The starting design was a 68-residue minibinder that lay with both of its helices against a sortase from Clostridium.

Target sequence: MKLIIYHGSDNIIDKPNHEGGRKFSDFGRGFYATTNIEMAKSWATRKKDKPSYVNKYMFNVDGLNSLTFDLDIHWILFIAYNRGLILNNEINHILNKKYENIHEYDVIIGPTADDKMFDTLNLFFNNNITIDHCLHALNSMDLDVQYNIKTQAGIDSVEFSSATQLDELDKAYYSKEVKAKKDIMNKKMTFIRQKFGKVGKYFDELEGVDING

Starting binder sequence: MDLFSEIILKSTVEILAKLIRKDARELERAGEAGDFERAKKYARDIVWLAKKLEEMIEDFQEYPNAPE

Structure prediction before any mutation:
């Protein structure tokens, strides 16, 4: 299957690199891209004093080893695991075992915890809402798909197509959109807490039985 | 550092700082009880958490603009 994917940056990146970048990221170190050009534009425009580019690629997923996450507790825990937030020894042992062969995957695919939902995940990780509140809020929105390309084989399947530079009007627009989305989610979270009340476990209350299966 | 990375790092600092504070309270209680093995355990936990937090901050400073 061939896909058009986008990567927002302050550079034209005709040769993506999977080996650089942040260790404590949502899916770990790798080259991040999305099929949603609007999300890529939002990321590209985050830095005030830098140019903003949306890099466009053709990505052939055929023959690659893929790990795909659905919008559920396993995806949330994988994010926490890679961000270094799994501090319970039992849960950490379970996740270390579960992902011991993670390096055999060329690409990780899943919902993005982007500008729409990052506050919701942070509320859960900070024990402000339960897993049930978190999943309900996340399921109430259309989330985009994110790709994290982790191997040279995965990178070799990516072909640069073009780069588009964004202007100052674009930067102003996407900055305003991020703030508006945060305000909308904060209001939704108040309603969700009232509706679901005391149902479910907080992040620091999760145990091995909650994540096995 | 981009906006989303800054928000994530601020949240991470908040989470780990709260855990360090909890361990410090338990360390104080262990000391008051004369339970110095438990106090040593909590002191080790605080050192581990602080080192983890420092590593995360350094990672974000080195790669301030990774997409998320």
């Amino acid at each position: 299957m061939k896909l058009i994917i986008y990567h927002g940056s302050d550079n034209i990146i005709d040769k993506p690199n999977h080996e650089g970048g942040r260790k404590f990221s949502d899916f770990g170190r790798g080259f991040y891209a999305t099929t949603n050009i609007e999300m890529a534009k939002s990321w590209a425009t985050r830095k005030k004093d830098k140019p903003s580019y949306v890099n466009k690629y053709m990505f052939n997923v055929d023959g690659l080893n893929s790990l795909t996450f659905d919008l559920d507790i396993h995806w949330i825990l994988f994010i926490a695991y890679n961000r270094g937030l799994i501090l319970n020894n039992e849960i950490n042992h379970i996740l270390n075992k579960k992902y011991e062969n993670i390096h055999e995957y060329d690409v990780i695919i899943g919902p993005t915890a982007d500008d729409k939902m990052f506050d919701t995940l942070n509320l859960f990780f900070n024990n402000n809402i339960t897993i049930d509140h978190c999943l309900h809020a996340l399921n109430s929105m259309d989330l985009d798909v994110q790709y994290n390309i982790k191997t040279q084989a995965g990178i070799d399947s990516v072909e640069f197509s073009s780069a588009t530079q964004l202007d100052e009007l674009d930067k102003a627009y996407y900055s305003k959109e991020v703030k508006a989305k945060k305000d909308i989610m904060n209001k939704k979270m108040t309603f969700i807490r009232q509706k679901f009340g005391k149902v479910g476990k907080y992040f620091d209350e999760l145990e091995g039985v909650d994540i096995n299966g | 550092m981009d906006l989303f990375s800054e928000i994530i790092l601020k949240s991470t600092v908040e989470i780990l700082a709260k855990l360090i504070r909890k361990d410090a309270r338990e360390l104080e209680r262990a000391g008051e009880a004369g339970d110095f093995e438990r106090a040593k355990k909590y002191a080790r936990d605080i050192v581990w958490l602080a080192k983890k937090l420092e590593e995360m901050i350094e990672d974000f400073q080195e790669y301030p603009n990774a997409p998320e």

Every structure described here, and every gain, loss or tie, was computed rather than measured.

Along the binder's first helix, Phe4 sat against target Phe118, Ile15 met target Leu85 and Phe125, and Glu14 and Lys18 hydrogen-bonded to target Asn126. From the second helix, Glu55, Met56, Asp59 and Phe60 gathered around the target loop formed by Arg22, Lys23 and Phe24. The binder's C-terminal tail continued past target Lys47 to Tyr32.

The verdict on Phe4→Leu was no predicted change in binding. Near the start of the first helix, the phenylalanine had touched target Arg46, Asp115, Phe118 and Val178, whereas the smaller leucine reached only Phe118. The ring's extra reach apparently added little in this pose. The starting sequence remained the working design.

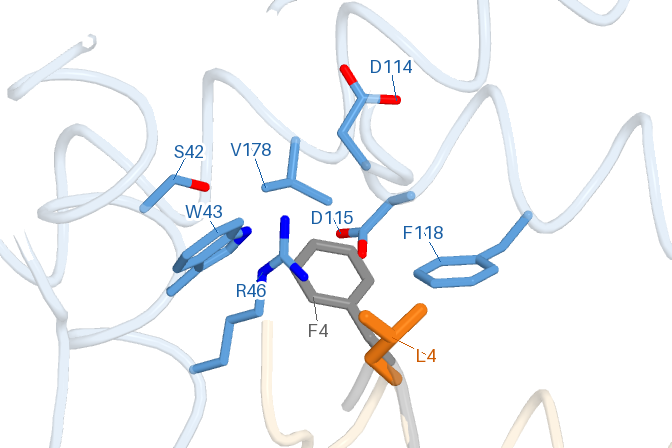
Phe4→Leu, with the old side chain in gray, the new one in orange, and target residues including Arg46, Asp115, Phe118 and Val178 in blue. These views use one predicted model apiece and draw its polar contacts as dashes; the text counts only contacts that most of the models share.

For the mutant carrying Asp59→Tyr, predicted association was less favorable than for the working design. The aspartate had rested against target Arg22, Lys23 and Phe24 and hydrogen-bonded to the backbone of the latter two. The mutant could not be placed reliably. A short carboxylate suits the backbone amides of a loop, and a bulky ring probably could not reproduce that fit, so Asp59 stayed.

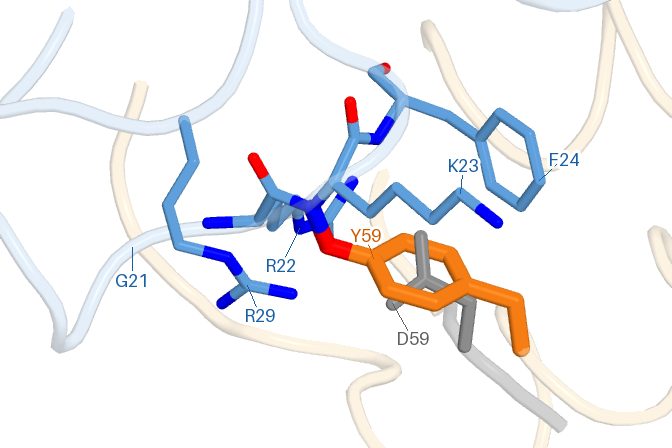
Asp59→Tyr beside target Arg22, Lys23 and Phe24.

The tail was altered by Pro67→Leu, and the modelled grip stayed as it was. Leucine kept the proline's contact with target Tyr32, added one with Trp43 and made a hydrogen bond from its backbone to target His7. The contacts did not explain why these additions brought no benefit, and the mutation was not kept.

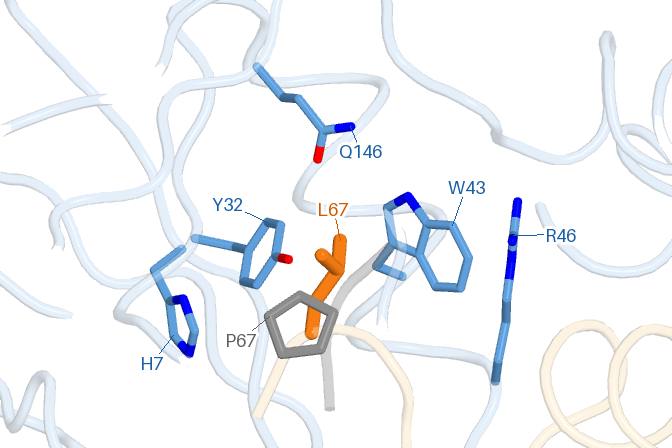
Pro67→Leu with target His7, Tyr32 and Trp43.

Ser11→Tyr/Lys18→Leu/Pro64→Leu came out with weaker predicted binding and was set aside. On the first helix, Ser11 had touched target Asn122 and Lys18 had hydrogen-bonded to target Asn126, while Pro64 in the tail only grazed target Arg22. No dependable pose emerged. Crowding at position 11 or the loss of a polar partner at 18 could have been responsible, but the three mutations were not separated.

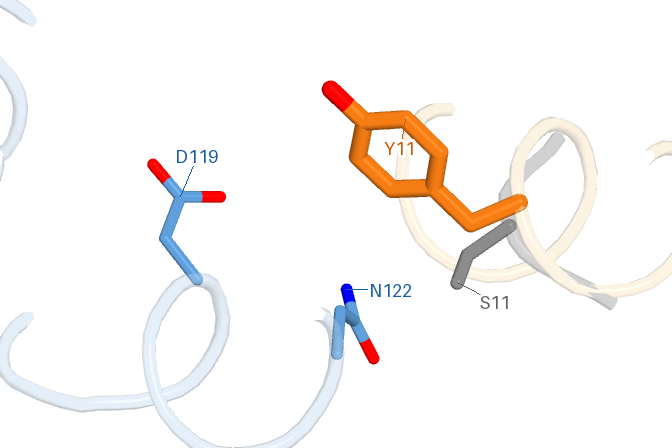
Ser11→Tyr near target Asp119 and Asn122, with the mutant laid onto the earlier design's pose.

With Ile7→Arg, computed association was favored over the working design. This first-helix isoleucine had only brushed target Asp119, Asn122 and Lys182. Arginine formed salt bridges with target Asp115 and Asp119 and lay against Phe118, which seemingly outweighed the like charge of target Lys182 nearby. The pose also shifted: binder Met1 reached target Trp43, Ser11 hydrogen-bonded to target Asn122 and Thr12 met target Leu85, while Phe4 left target Arg46, Asp115 and Val178. This mutant became the working design.

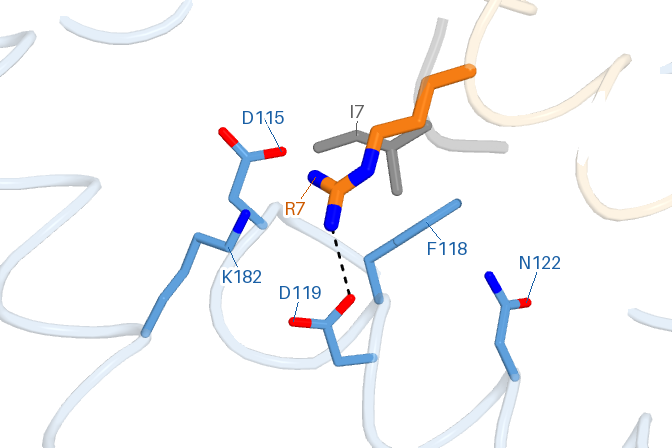
Ile7→Arg among target Asp115, Phe118, Asp119 and Lys182.

Altering the first helix by Ile15→Leu left the expected hold on the target about the same. Isoleucine had touched target Leu85, Phe125 and Asn126, and leucine kept only Leu85. Binder Thr12 and Lys18 also lost contacts, but Phe4 gained target Asp114 and Asp115, and Asp59 gained target Arg22, perhaps in compensation. Ile15 was retained.

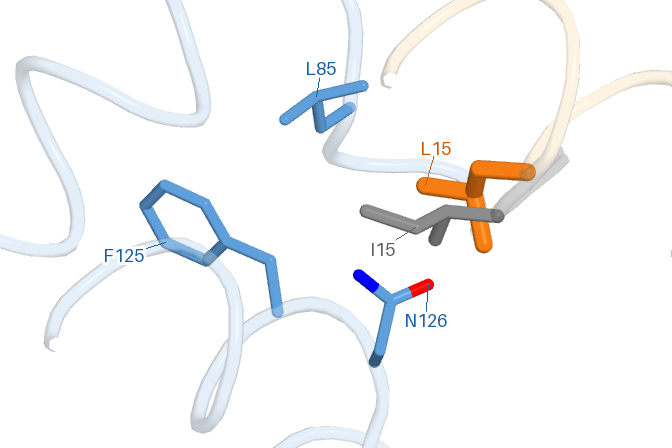
Ile15→Leu with target Leu85, Phe125 and Asn126.

The prediction for Arg7→Tyr/Leu49→Phe/Glu55→Gln was far worse binding. It removed the charges behind the salt bridges from Arg7 to target Asp115 and Asp119 and from Glu55 to target Lys23, and it enlarged a second-helix residue that had touched target Leu87. Losing charge pairs on both helices was a plausible cause, although the mutant had no trustworthy pose and no single mutation could be blamed. It was dropped.

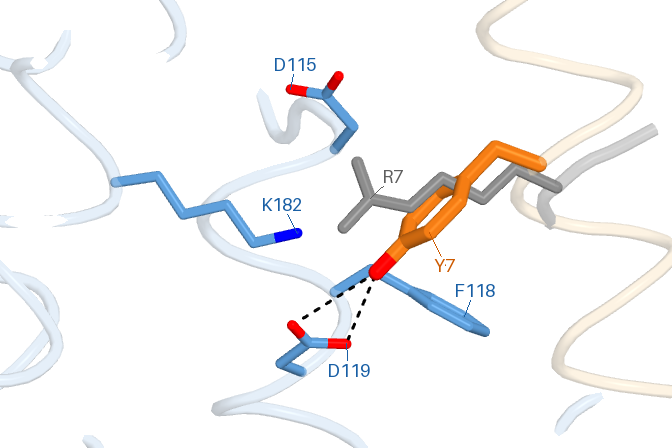
Arg7→Tyr with target Asp115, Phe118, Asp119 and Lys182.

For the binder carrying Asp59→Val, modelled association was strongly disfavored. In the working design, the aspartate lay against target Lys23 and Phe24; with valine, the binder's placement was uncertain. Both a large aromatic and a small branched side chain had now done worse here, which suggested that this loop preferred aspartate's polarity and shape. Asp59 again stayed.

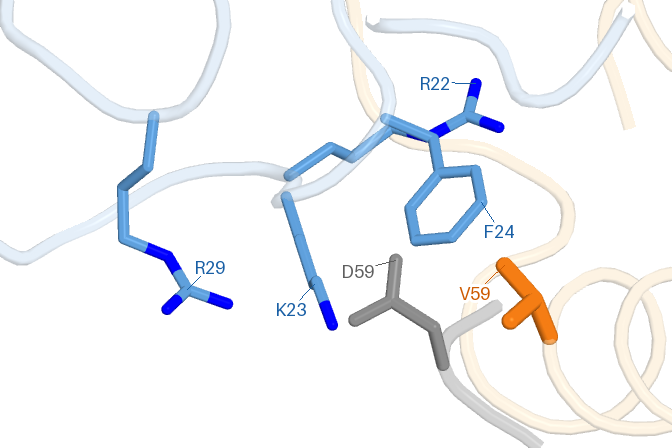
Asp59→Val beside target Arg22, Lys23, Phe24 and Arg29.

The binder was changed by Lys18→Ser/Lys22→Ala/Met56→Ile, and its predicted grip loosened. Ser18 scarcely reached target Asn126, to which the lysine had hydrogen-bonded, and Ala22 gave up a salt bridge with target Asp204. Ile56 kept the methionine's contact with target Phe24 but not with Gly84. Shortening the two first-helix lysines may have been the cost, though this mutant could not establish that. It was not carried forward.

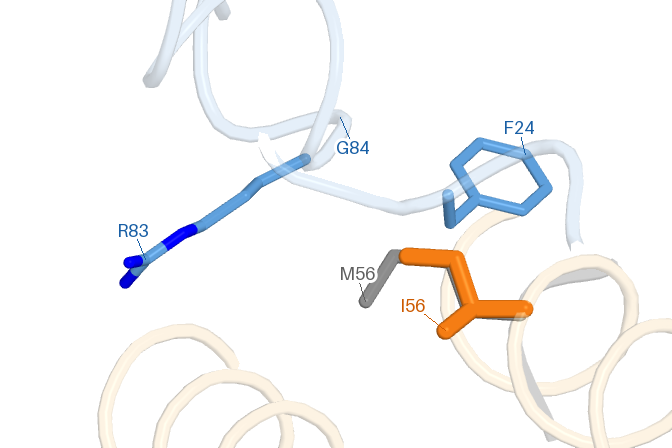
Met56→Ile with target Phe24, Arg83 and Gly84.

Ile15→Gln amounted to no real change in computed binding. The polar glutamine left target Leu85 and Phe125 and only skimmed Leu87 and Asn126. The pose shifted, bringing binder Leu16 onto target Leu87 and Phe4 onto target Asp114 and Asp115, while binder Met1, Thr12 and Lys18 lost contacts. The interface seemed able to rearrange around this position, and the working design kept isoleucine.

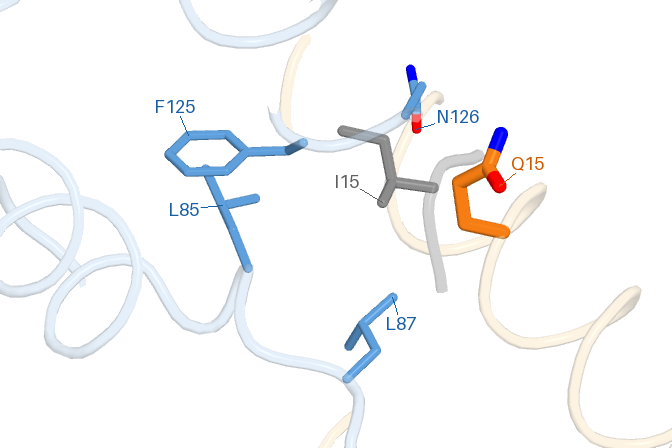
Ile15→Gln near target Leu85, Leu87, Phe125 and Asn126.

With Met56→Lys, association was predicted to be far less favorable than for the working design. Methionine had lain against target Phe24 and Gly84, and the lysine mutant gave no reliable pose. The likely problem was the cost of burying a charge in a largely nonpolar spot. The mutation was rejected.

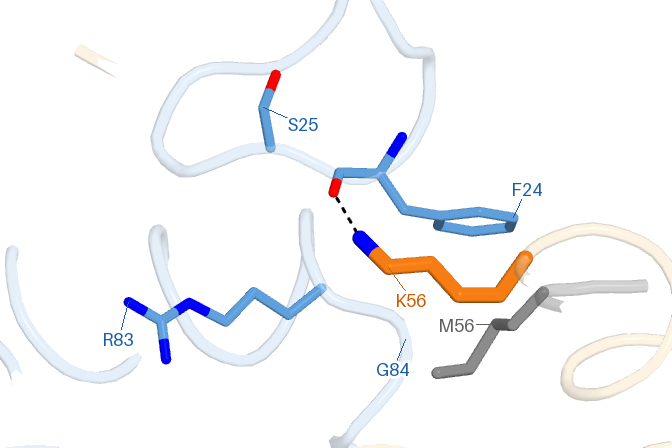
Met56→Lys with target Phe24, Ser25, Arg83 and Gly84.

Introducing Asp2→Trp/Asp45→Gln/Asp59→Met greatly loosened the modelled hold. Asp2, near the binder's N-terminus, had no consistent partner, and Asp45 on the second helix only grazed target Asn88, whereas Asp59 sat on target Lys23 and Phe24. The mutant could not be positioned with confidence and was discarded. Earlier results made the loss of Asp59 the leading suspect, without clearing the other two mutations.

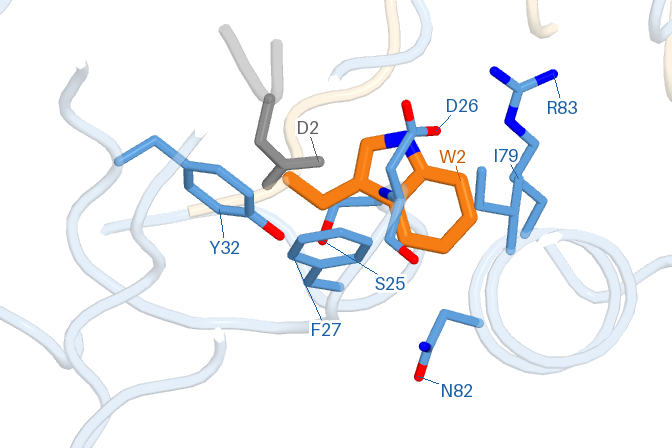
Asp2→Trp, with the mutant laid onto the earlier design's pose and target residues including Asp26, Tyr32 and Arg83 drawn.

The outcome for Arg7→Val was weaker expected binding, so Arg7 remained. No clear pose was obtained, but a short, uncharged valine could not have made arginine's salt bridges with target Asp115 and Asp119. Together with the original isoleucine, it suggested that reach and positive charge served this position better than a branched hydrocarbon.

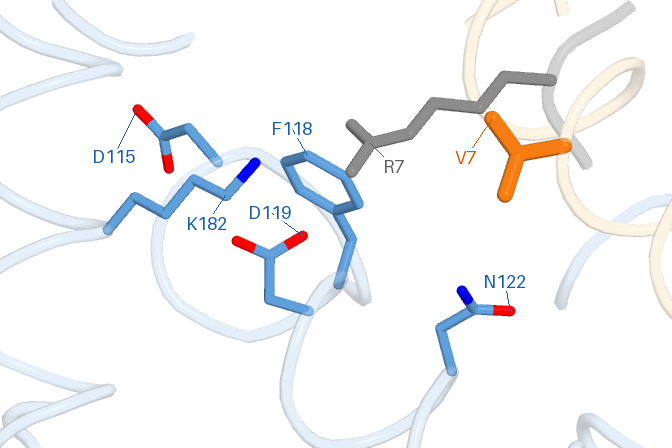
Arg7→Val among target Asp115, Phe118, Asp119 and Asn122.

For the Ile15→Phe mutant, computed association was disfavored relative to the working design, which was left unchanged. Isoleucine had fitted against target Leu85, Phe125 and Asn126, while the phenylalanine mutant's placement was unresolved. Since leucine and glutamine had both been tolerated, the bulk and rigidity of the ring were a likelier explanation than the loss of isoleucine's contacts.

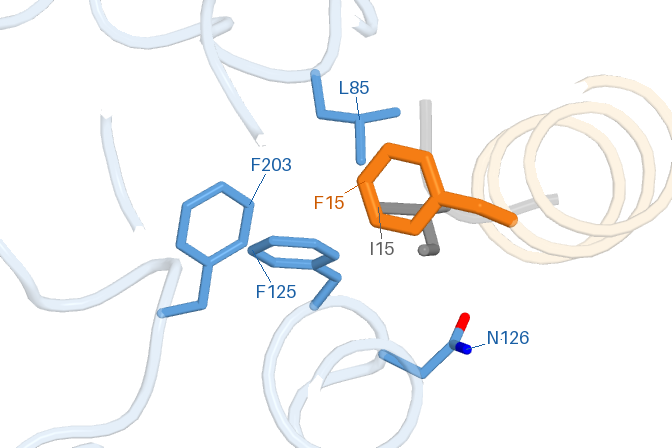
Ile15→Phe with target Leu85, Phe125, Asn126 and Phe203.

The binder was altered by Met56→Ile/Glu68→Phe, and its predicted grip tightened greatly. At the tip of the tail, glutamate had hardly touched target His7 and Phe31, but phenylalanine settled against the aromatic rings of target Tyr32 and Trp43, as binder Met1 left Trp43. Ile56 held on to target Phe24 and lost Gly84, and binder Phe4, Asp59 and Tyr63 picked up contacts. The new aromatic cluster was the more obvious source of the gain, although neither mutation was tested alone. Both entered the working design.

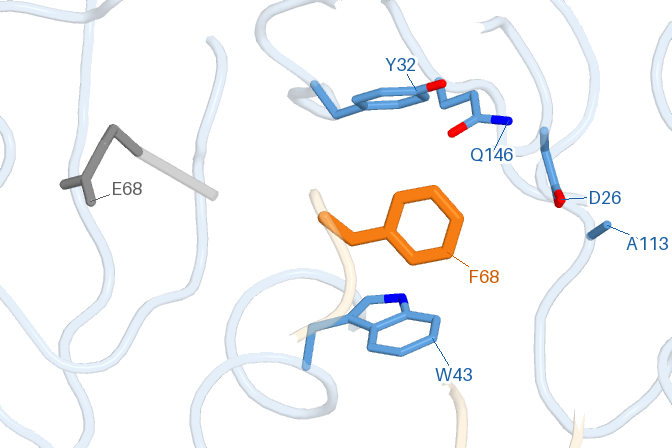
Glu68→Phe near target Asp26, Tyr32 and Trp43, with the old binder laid onto the new pose.

The verdict on Leu3→Glu was better predicted binding. At the start of the first helix, leucine had no lasting target contact in the working design, whereas glutamate formed a salt bridge with target Lys182. That lysine also lay near binder Arg7, so the acid may have eased the repulsion between them. Elsewhere, binder Phe68 gained target Asp26, and Lys18 lost its hydrogen bond to target Asn126. Glu3 was carried forward.

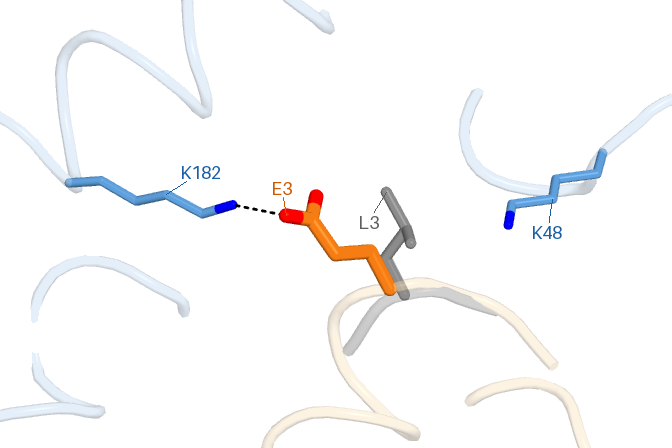
Leu3→Glu with target Lys48 and Lys182.

For the binder carrying Trp48→Phe/Lys52→Gln/Asn65→Tyr, modelled association was favored over the working design. On the second helix, Trp48 had rested on target Leu87, while the smaller Phe48 lay among target Ile86, Asn88, Asn89 and Asn92. Gln52 hydrogen-bonded to the backbone of target Gly84, which the lysine had merely brushed. In the tail, Tyr65 kept target Lys47 and added Lys50, losing a backbone hydrogen bond to target Arg22. Binder Glu14 and Lys18 regained hydrogen bonds to target Asn126, while Arg7 lost its salt bridge with target Asp115. A closer fit along the target loop from Gly84 to Asn88 may have helped, but the credit could not be divided. All three mutations were kept.

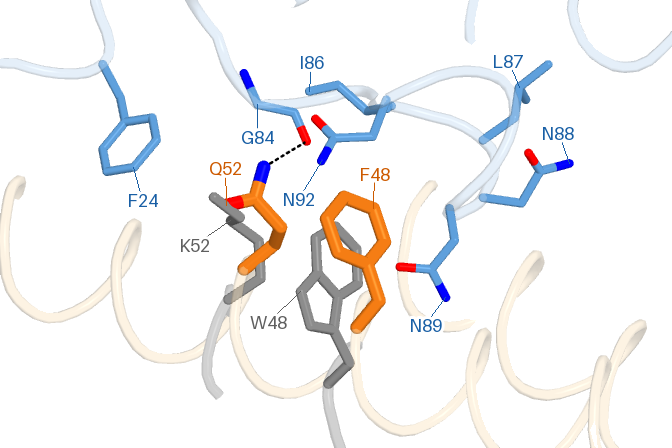
Trp48→Phe/Lys52→Gln with target Gly84, Ile86, Leu87, Asn88, Asn89 and Asn92.

The best design overall therefore carried Leu3→Glu/Ile7→Arg/Trp48→Phe/Lys52→Gln/Met56→Ile/Asn65→Tyr/Glu68→Phe. It was predicted to bind far better than the start, with a confidently modelled interface.

Final binder sequence: MDEFSERILKSTVEILAKLIRKDARELERAGEAGDFERAKKYARDIVFLAKQLEEIIEDFQEYPYAPF

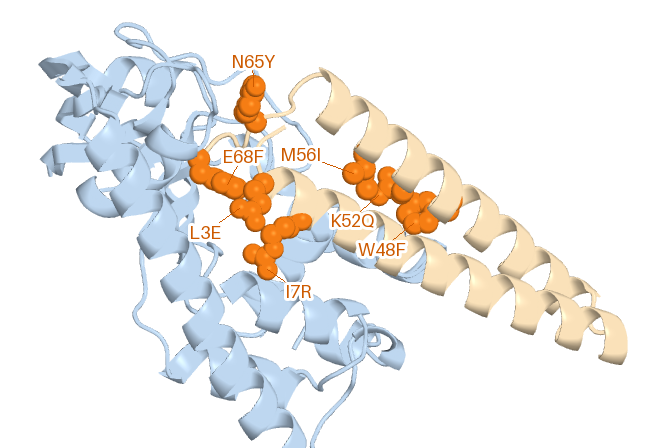
The whole final complex, with the target in pale blue, the binder in pale orange and the side chains that differ from the start as orange spheres.

On the binder's first helix, the predictions favored matched charges: arginine at 7 facing target Asp119 and Phe118, and glutamate at 3 facing target Lys182. Each was supported by a single mutation. On the second helix, they favored aspartate at 59 against the backbone of target Lys23 and Phe24, with a nonpolar methionine or isoleucine beside it at 56. With support only from combined mutations, they also favored an aromatic at 68 against target Tyr32 and Trp43, phenylalanine at 48 and glutamine at 52 along the target's Gly84 loop, and tyrosine at 65. Similar evidence argued for keeping binder Ser11, Lys18 and Lys22 as polar partners of target Asn122, Asn126 and Asp204.

Binder positions 4, 15 and 67 accepted leucine without a predicted gain, and 15 also accepted glutamine. The changes to avoid, according to the predictions, were replacing Asp59, putting lysine at 56, placing a short hydrophobic side chain at 7 and enlarging position 15 to phenylalanine.